# Mutating an antibody Fv against a SpoIIAA-like protein

The target was a SpoIIAA-like protein from Nannocystis: MPFRYEELVTPRGRPYVRVHVSGDISLGDAEEYVTRFLGPYRGRHVLSVVASGTEYSAKARKHLLSMSDAGPHATVTTSALVRAAINLMTRFANTGKYRVFADEFEAMAWLDDQEA

The starting Fv, with each chain numbered sequentially, was: VH: EVQLVESGGGLVQPGGSLRLSCAASGFTFEYFRDNWVRQAPGKGLEWVGQIIKTTSGPTTHYAESVKGRFTISRDDSKNSLYLQMNSLKTEDTAVYYCARTRAYGPYGDGYWGQGTTVTVSS VL: DIVMTQTPLSLSVTPGQPASISCKSSQSLRLTEKLLALNWVLQKPGQSPQRLIYEVSKRASGVPDRFSGSGSGTDFTLKISRVEAEDVGVYYCMQNRKTLTFGQGTKLEIK

This is the structural model for those sequences.
């Protein structure tokens, strides 16, 4: 399973979902992820932590970036190139509820500051 | 109630070893950083090191003055934090506190234990 | 890595008068657009450090409102509007943006 989900509470007492992401992410995996966050987890604050070595197919990346009306979403990854690319794409999509970080604690602080 | 209690301090000769424990209770939330902080007699607070639990597993960081000699660990089943001190020097003499902090939010200023005294002397 | 510099290192105040302590960091303590990882702790004589202020300006539970904190990315201030005898001790600013580092401490005494 490329996604492991946990329902947790932020330092300020806000419910959120943490997702551990690993392995090779297919379009089907991305579709399941989006379905979950537009359905049972709709509106939830989300922290995705991407393990080293995780790879996304081009179709999976495109599908994940098309997600709208989801709650605030922070992604943590060690890849500086991926972070730069995602940050640029989200600026063009005007989706101020999605941001990428190198540091999990900075990501959580940003996420906790976002209103649902 | 949240509580931190240090133990394991004592008198030890230079070059010796000592293991400190910090028992935590009432702590179940994410994003705490567990620290050891020491205070030499008549001096200010000095950070020793920390262990951070992240989604990818625990990581440790150490002050340069103790790196290679001190090791921080956790035992989640016992809700305990440990400081293994090896190759002790007289300048390691201090009261040692455990402190549980966050980068932000409640307890950014930390929970602090009562301290345990380590004396390194011939 | 992040150096915290407090001034003054010692402060003697008449009861009922205000006190002010400055803290400067060698690097920005900003975590988010809205959050700075600057805290204050108080160590009363013979005691361990205790909670005082977190997130620059938020008082810990039980801290009287005569304590206030303010500041920006690298420059921070703790103020006590009316010093009382129970306020004696050593005040430390501390950052926890990366690791945990402390200012030198400011000893507050009553005249």
């Amino acid at each position: 399973m490329p996604f492991r989900y946990e329902e947790l509470v932020t330092p300020r007492g806000r419910p959120y979902v943490r997702v551990h992401v690993s392995g090779d992410i297919s379009l089907g995996d991305a579709e399941e992820y989006v379905t979950r966050f537009l359905g049972p987890y709709r509106g939830r604050h989300v922290l995705s932590v991407v393990a080293s070595g995780t790879e996304y197919s081009a179709k999976a990346r495109k599908h994940l970036l098309s997600m709208s009306d989801a709650g605030p979403h922070a992604t943590v990854t060690t890849s500086a190139l991926v972070r730069a690319a995602i940050n640029l794409m989200t600026r063009f999509a005007n989706t101020g509820k999605y941001r990428v970080f190198a540091d999990e604690f900075e990501a959580m602080a940003w996420l906790d500051d976002q209103e649902a | 109630e949240v509580q931190l209690v240090e133990s394991g301090g004592g008198l030890v000769q230079p070059g010796g070893s000592l293991r400190l424990s910090c028992a935590a209770s009432g702590f179940t939330f994410e994003y705490f950083r567990d620290n050891w902080v020491r205070q030499a007699p008549g001096k200010g607070l000095e950070w020793v090191g920390q262990i951070i639990k992240t989604t990818s597993g625990p990581t440790t960081h150490y002050a340069e003055s103790v790196k290679g000699r001190f090791t921080i660990s956790r035992d989640d089943s016992k809700n305990s934090l440990y400081l293994q001190m090896n190759s002790l020097k007289t300048e390691d003499t201090a009261v040692y506190y455990c402190a549980r902090t966050r980068a932000y939010g409640p307890y950014g200023d930390g929970y602090w234990g009562q301290g345990t005294t380590v004396t390194v002397s011939s | 890595d992040i150096v915290m510099t407090q001034t003054p290192l010692s402060l003697s105040v008449t009861p009922g008068q205000p006190a002010s302590i400055s803290c400067k960091s060698s690097q920005s303590l900003r975590l988010t657009e809205k959050l700075l990882a600057l805290n204050w702790v108080l160590q009363k004589p013979g005691q361990s450090p205790q909670r005082l202020i977190y997130e620059v300006s938020k008082r810990a539970s039980g801290v009287p409102d005569r304590f206030s904190g303010s500041g920006s990315g690298t420059d921070f201030t703790l103020k006590i509007s009316r010093v009382e005898a129970e306020d004696v001790g050593v005040y430390y600013c501390m950052q926890n943006r990366k690791t945990l580092t402390f200012g030198q401490g400011t000893k507050l005494e009553i005249k």

All structures and outcomes described here were computed predictions, not laboratory measurements.

## Round 1: heavy I52T and light T32S

Heavy I52T and light T32S together improved predicted binding. In CDR-H2, heavy Ile52 had rested against target Phe105, whereas threonine made no steady contact at this stage. In CDR-L1, light Ser32 kept threonine's packing against target Ala109 and its hydrogen bond to Asp113, but no longer reached Trp110.

Nearby, heavy Thr54 now met target Phe105, light Leu31 met target Glu106, and light Lys34 gained a backbone hydrogen bond to target Asp113, although heavy Tyr31 left target Pro11. The smaller side chains may have let the loops settle closer, but neither mutation could be credited alone. This variant became the working design.

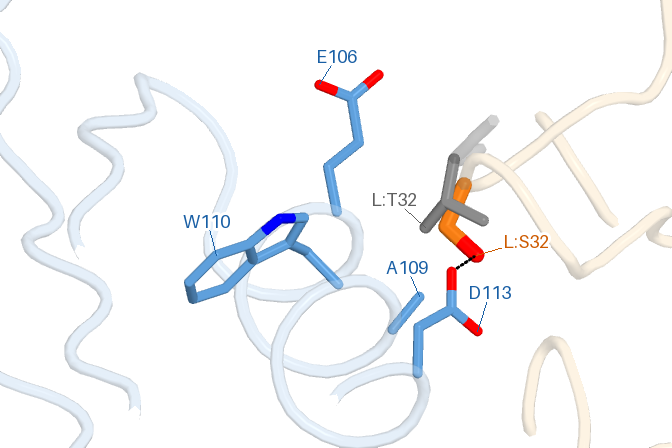
Light T32S, with the old side chain gray, the new one orange, and target Glu106, Ala109, Trp110 and Asp113 blue. Only one of the repeated predictions is pictured each time, with dashes for its possible hydrogen bonds; the description keeps to bonds found in a majority of the models.

## Round 2: heavy T55S

Heavy T55S left predicted binding essentially unchanged. This CDR-H2 threonine had touched target His20 and Val49 and hydrogen-bonded to Glu104. Serine retained only the Val49 contact, so the contacts did not explain the even result. Threonine stayed.

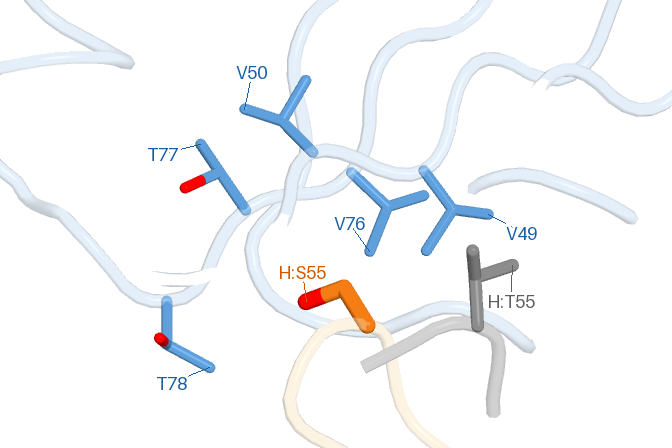
Heavy T55S near target Val49, Val50 and Thr77, with the old binder laid onto the new pose.

## Round 3: light L35Y and K58W

With light L35Y and K58W, predicted affinity decreased. Light Leu35 in CDR-L1 had packed against target Ala109, while light Lys58 in CDR-L2 sat near the similarly charged target Arg12. The variant could not be placed reliably on the target. Added aromatic bulk may have outweighed any relief of charge repulsion, and neither mutation was kept.

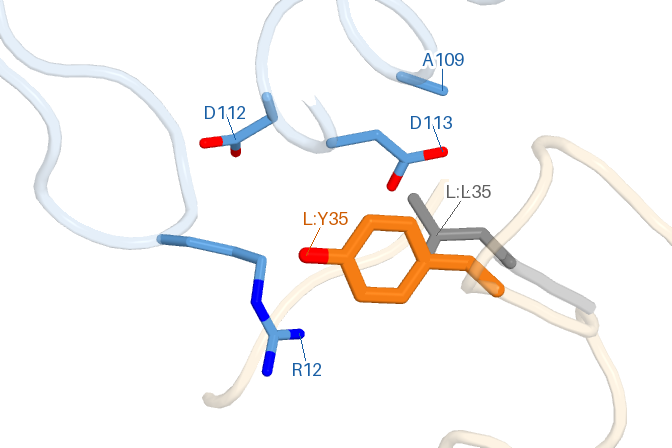
Light L35Y with target Arg12, Ala109, Asp112 and Asp113.

## Round 4: light E33T and K34I

Light E33T and K34I sharply reduced predicted binding. Both original CDR-L1 residues had made backbone hydrogen bonds to target Asp113, and the lysine also lay against it. No dependable binding arrangement emerged afterwards. Threonine and isoleucine branch close to the backbone, which might have disfavored the required loop shape. The pair was discarded.

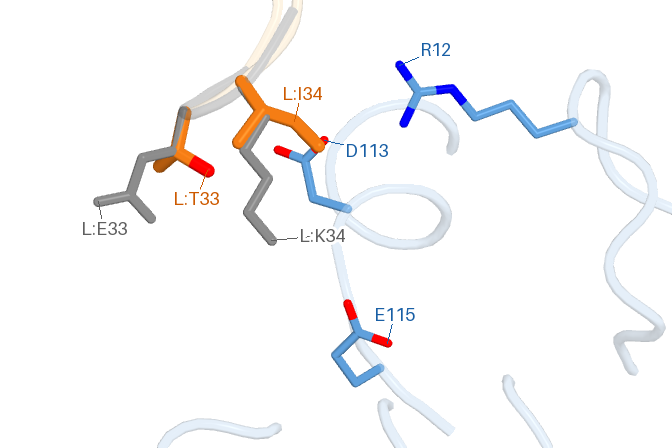
Light E33T and K34I laid onto the earlier pose, beside target Arg12, Asp113 and Glu115.

## Round 5: heavy P106G

Predicted affinity fell steeply after heavy P106G. This CDR-H3 proline had only grazed target Pro11, yet with glycine the Fv's placement became uncertain. Proline restricts the backbone and glycine frees it, so the cost plausibly lay in loop shape. Proline was retained.

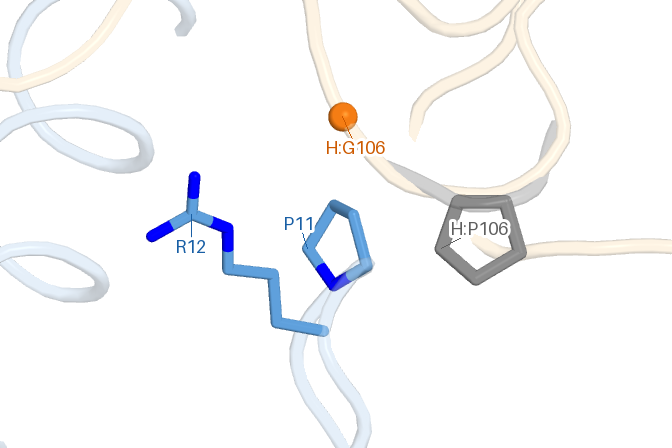
Heavy P106G laid onto the earlier pose, near target Pro11 and Arg12.

## Round 6: heavy Y104L and light L31V

Heavy Y104L with light L31V made no appreciable difference to predicted binding. Heavy Tyr104 in CDR-H3 had nestled among target Pro11, Arg12, Met108, Ala109 and Asp112, hydrogen-bonding to Asp112 and the Met108 backbone. Leucine held no consistent contact. In CDR-L1, light Val31 still reached target Glu106 but lost Ala109.

Heavy Thr54, heavy Arg102 and light Leu35 also lost packing. However, heavy Tyr107 now touched target Pro11 and light Lys34 formed a salt bridge with target Glu115, perhaps compensating. The working design stayed as it was.

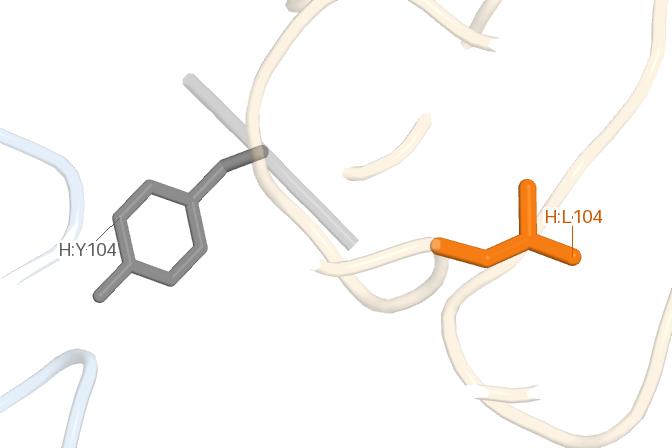
Heavy Y104L, with the old binder laid onto the new pose and no target residue close enough to draw.

## Round 7: heavy P106V

Heavy P106V greatly reduced predicted binding. Proline's glancing contact with target Pro11 again gave way to an unreliable complex. Valine is nonpolar and similar in size to proline, which strengthened the inference that the ring's backbone constraint mattered. The mutation was dropped.

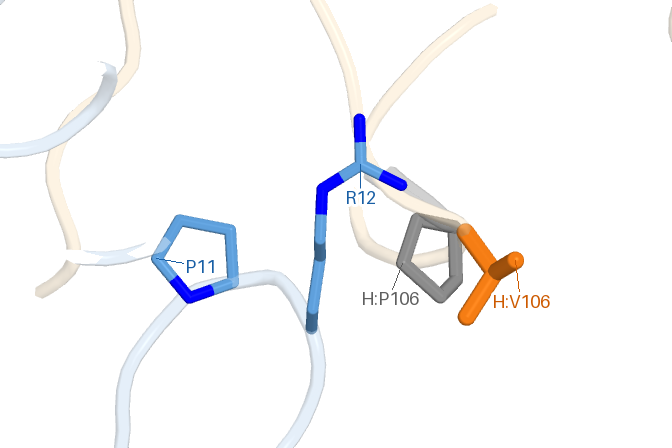
Heavy P106V with target Pro11 and Arg12.

## Round 8: heavy R33L and light S32Y

Combining heavy R33L and light S32Y caused a large decrease in predicted affinity. Heavy Arg33 in CDR-H1 had leaned on target Phe105, and light Ser32 had engaged target Ala109 and Asp113. The variant's contacts were too uncertain to interpret. Tyrosine may have crowded the target helix, or leucine may have been a poorer partner for the aromatic ring. Neither was adopted.

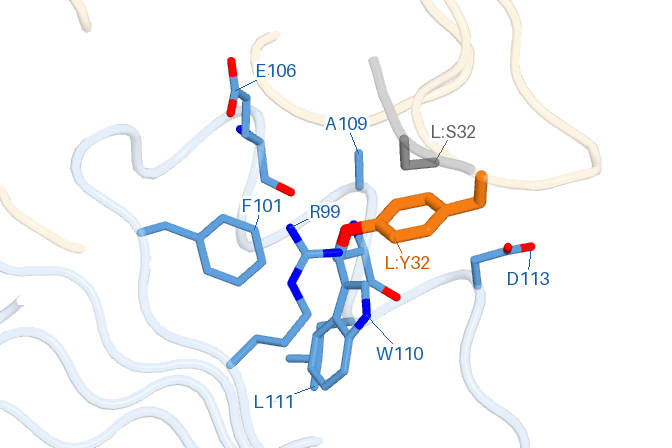
Light S32Y with target residues including Glu106, Ala109, Trp110 and Asp113.

## Round 9: heavy P106I and light S32Q

After heavy P106I and light S32Q, predicted binding was much reduced. The pair replaced the proline beside target Pro11 and the small hydrogen-bonding partner of target Asp113, leaving no trustworthy pose. Given rounds 5 and 7, losing proline could have sufficed, so glutamine's effect remained unknown. Both were set aside.

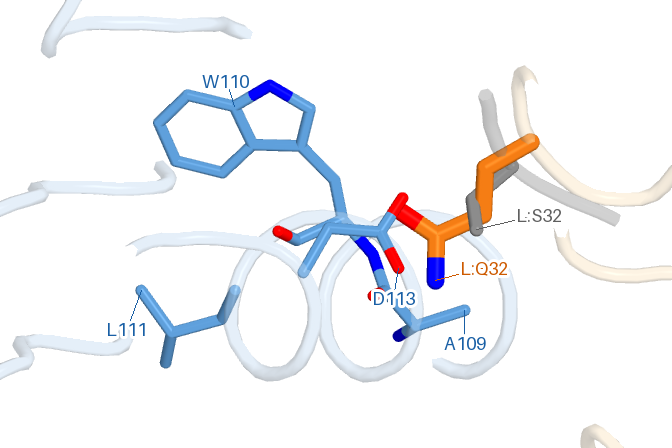
Light S32Q laid onto the earlier pose, with target Ala109, Trp110, Leu111 and Asp113.

## Round 10: light L35T

Light L35T greatly increased predicted affinity. Where leucine had packed against target Ala109, threonine hydrogen-bonded to target Arg12. A compact side chain with a hydroxyl probably suited this charged patch better than a purely hydrophobic one. Here the gain belonged to a single mutation, which entered the working design.

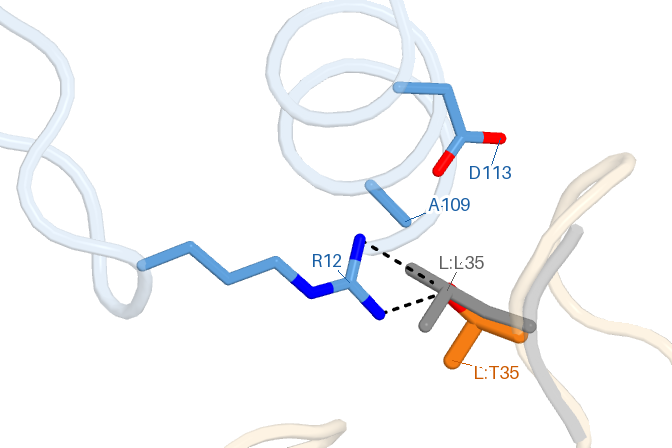
Light L35T with target Arg12, Ala109 and Asp113.

## Round 11: heavy T55S

On the updated working design, heavy T55S left predicted affinity about level. Serine preserved threonine's hydrogen bonding to target Glu104, while exchanging packing against target Arg18 and His20 for a hydrogen bond to Arg18 and contact with Val49. Threonine's methyl group thus appeared dispensable, but the mutation was not carried forward.

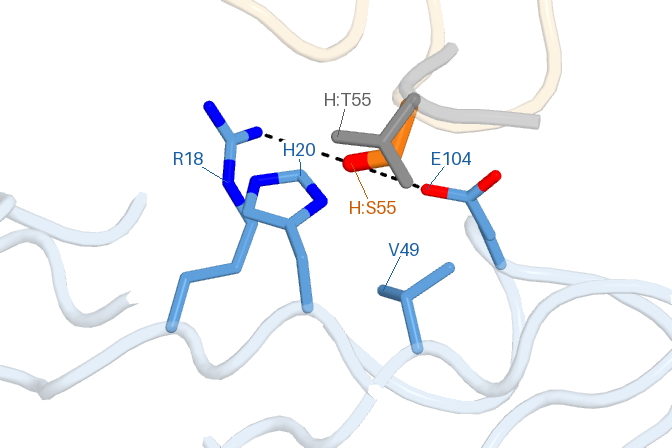
Heavy T55S with target Arg18, His20, Val49 and Glu104.

## Round 12: heavy Y31M and R33K

Predicted binding improved with heavy Y31M and R33K. In CDR-H1, heavy Tyr31 had hydrogen-bonded to target Arg18 and Glu104 and packed against Glu104, Phe105 and Met108. Methionine kept only the Glu104 and Phe105 packing. Heavy Lys33, like arginine, lay against target Phe105.

Flexible methionine may have fitted more comfortably, though the contacts did not account for the gain and neither mutation was tested alone. Both joined the working design.

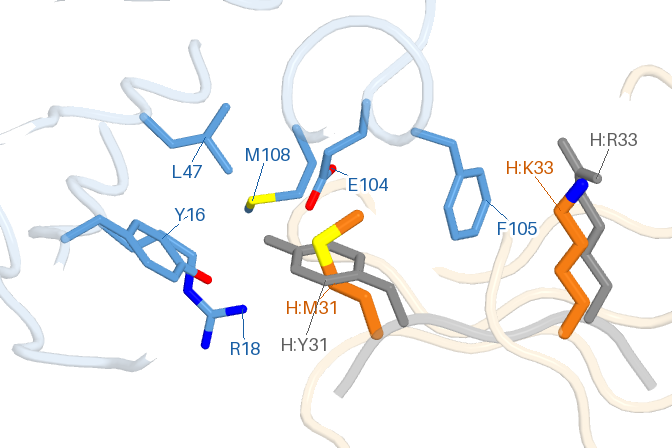
Heavy Y31M and R33K with target residues including Arg18, Glu104, Phe105 and Met108.

## Round 13: heavy T55S and light E33K

When heavy T55S was paired with light E33K, predicted binding was effectively unchanged. Serine kept the hydrogen bonds to target Arg18 and Glu104 but lost packing against Arg18 and His20. Light Lys33 preserved the backbone hydrogen bond to target Asp113, although light Thr35 lost its own bond to that residue. A contact made through the backbone could explain why charge reversal was tolerated. Neither mutation was retained.

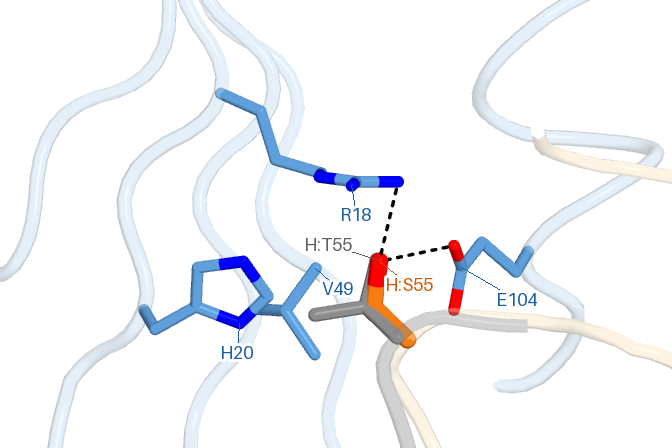
Heavy T55S beside target Arg18, His20, Val49 and Glu104.

## Round 14: heavy K53W and A103F

Heavy K53W and A103F decreased predicted affinity substantially. Heavy position 53 in CDR-H2 still only brushed target Phe105, and heavy position 103 in CDR-H3 still packed against it. Elsewhere, heavy Met31 gained contact with target Met108, but heavy Lys33 left target Phe105. Target Glu104 lost its packing with heavy Thr54 and its backbone hydrogen bond with heavy Ser56. The larger rings may have displaced their neighbors, and the pair was rejected.

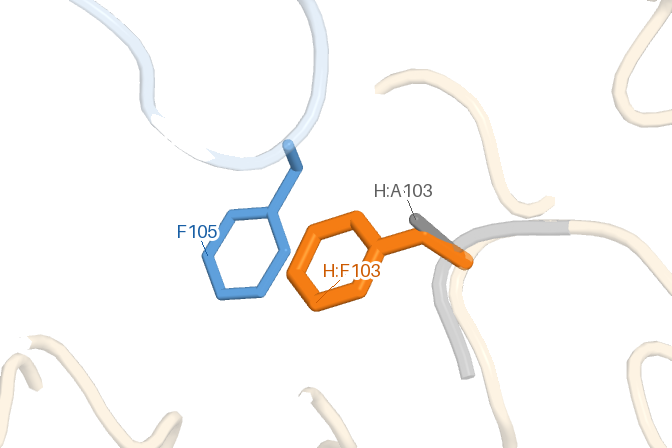
Heavy A103F with target Phe105.

## The resulting design

The best design came from round 12 and carried heavy Y31M, R33K and I52T with light T32S and L35T. Its predicted binding was greatly improved over the start, and its interface was modelled with confidence.

Its sequence was: VH: EVQLVESGGGLVQPGGSLRLSCAASGFTFEMFKDNWVRQAPGKGLEWVGQITKTTSGPTTHYAESVKGRFTISRDDSKNSLYLQMNSLKTEDTAVYYCARTRAYGPYGDGYWGQGTTVTVSS VL: DIVMTQTPLSLSVTPGQPASISCKSSQSLRLSEKTLALNWVLQKPGQSPQRLIYEVSKRASGVPDRFSGSGSGTDFTLKISRVEAEDVGVYYCMQNRKTLTFGQGTKLEIK

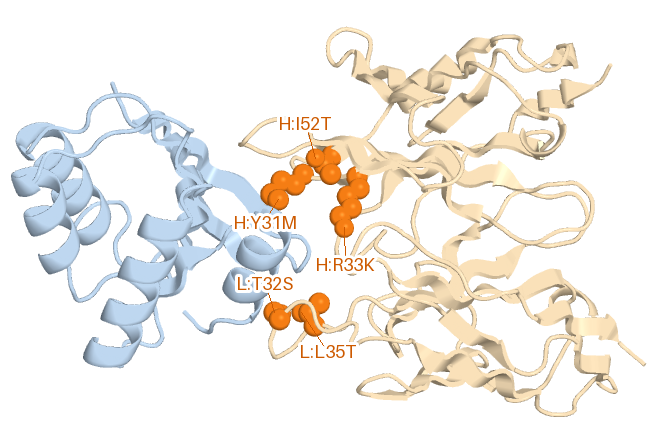
The whole final complex, with the target pale blue, the binder pale orange and side chains that differ from the start as orange spheres.

## What the predictions favored

The modelled interface centered on the target helix from Glu104 to Asp113. Heavy Met31, Lys33, Thr52, Thr54 and Ala103 surrounded target Phe105, suggesting a preference for small or flexible side chains. Heavy Thr55 and Ser56 hydrogen-bonded to target Glu104, with serine serving about equally at heavy 55.

Farther along, the predictions favored compact hydroxyl side chains, most clearly light Thr35 beside target Arg12 and Asp113, and possibly light Ser32. The backbone of light 33 and 34 also held target Asp113. Salt bridges from light Glu55 to target Arg12 and light Arg97 to target Glu106 persisted but were never tested. Heavy Tyr104 made extensive contacts, yet was replaceable in one paired variant.

The clearest change to avoid was replacing heavy Pro106, despite its slight contact. Paired mutations also argued against branching near the backbone at light 33 and 34, and against new aromatic bulk at heavy 53 and 103 or light 32, 35 and 58, although the individual costs remained unresolved.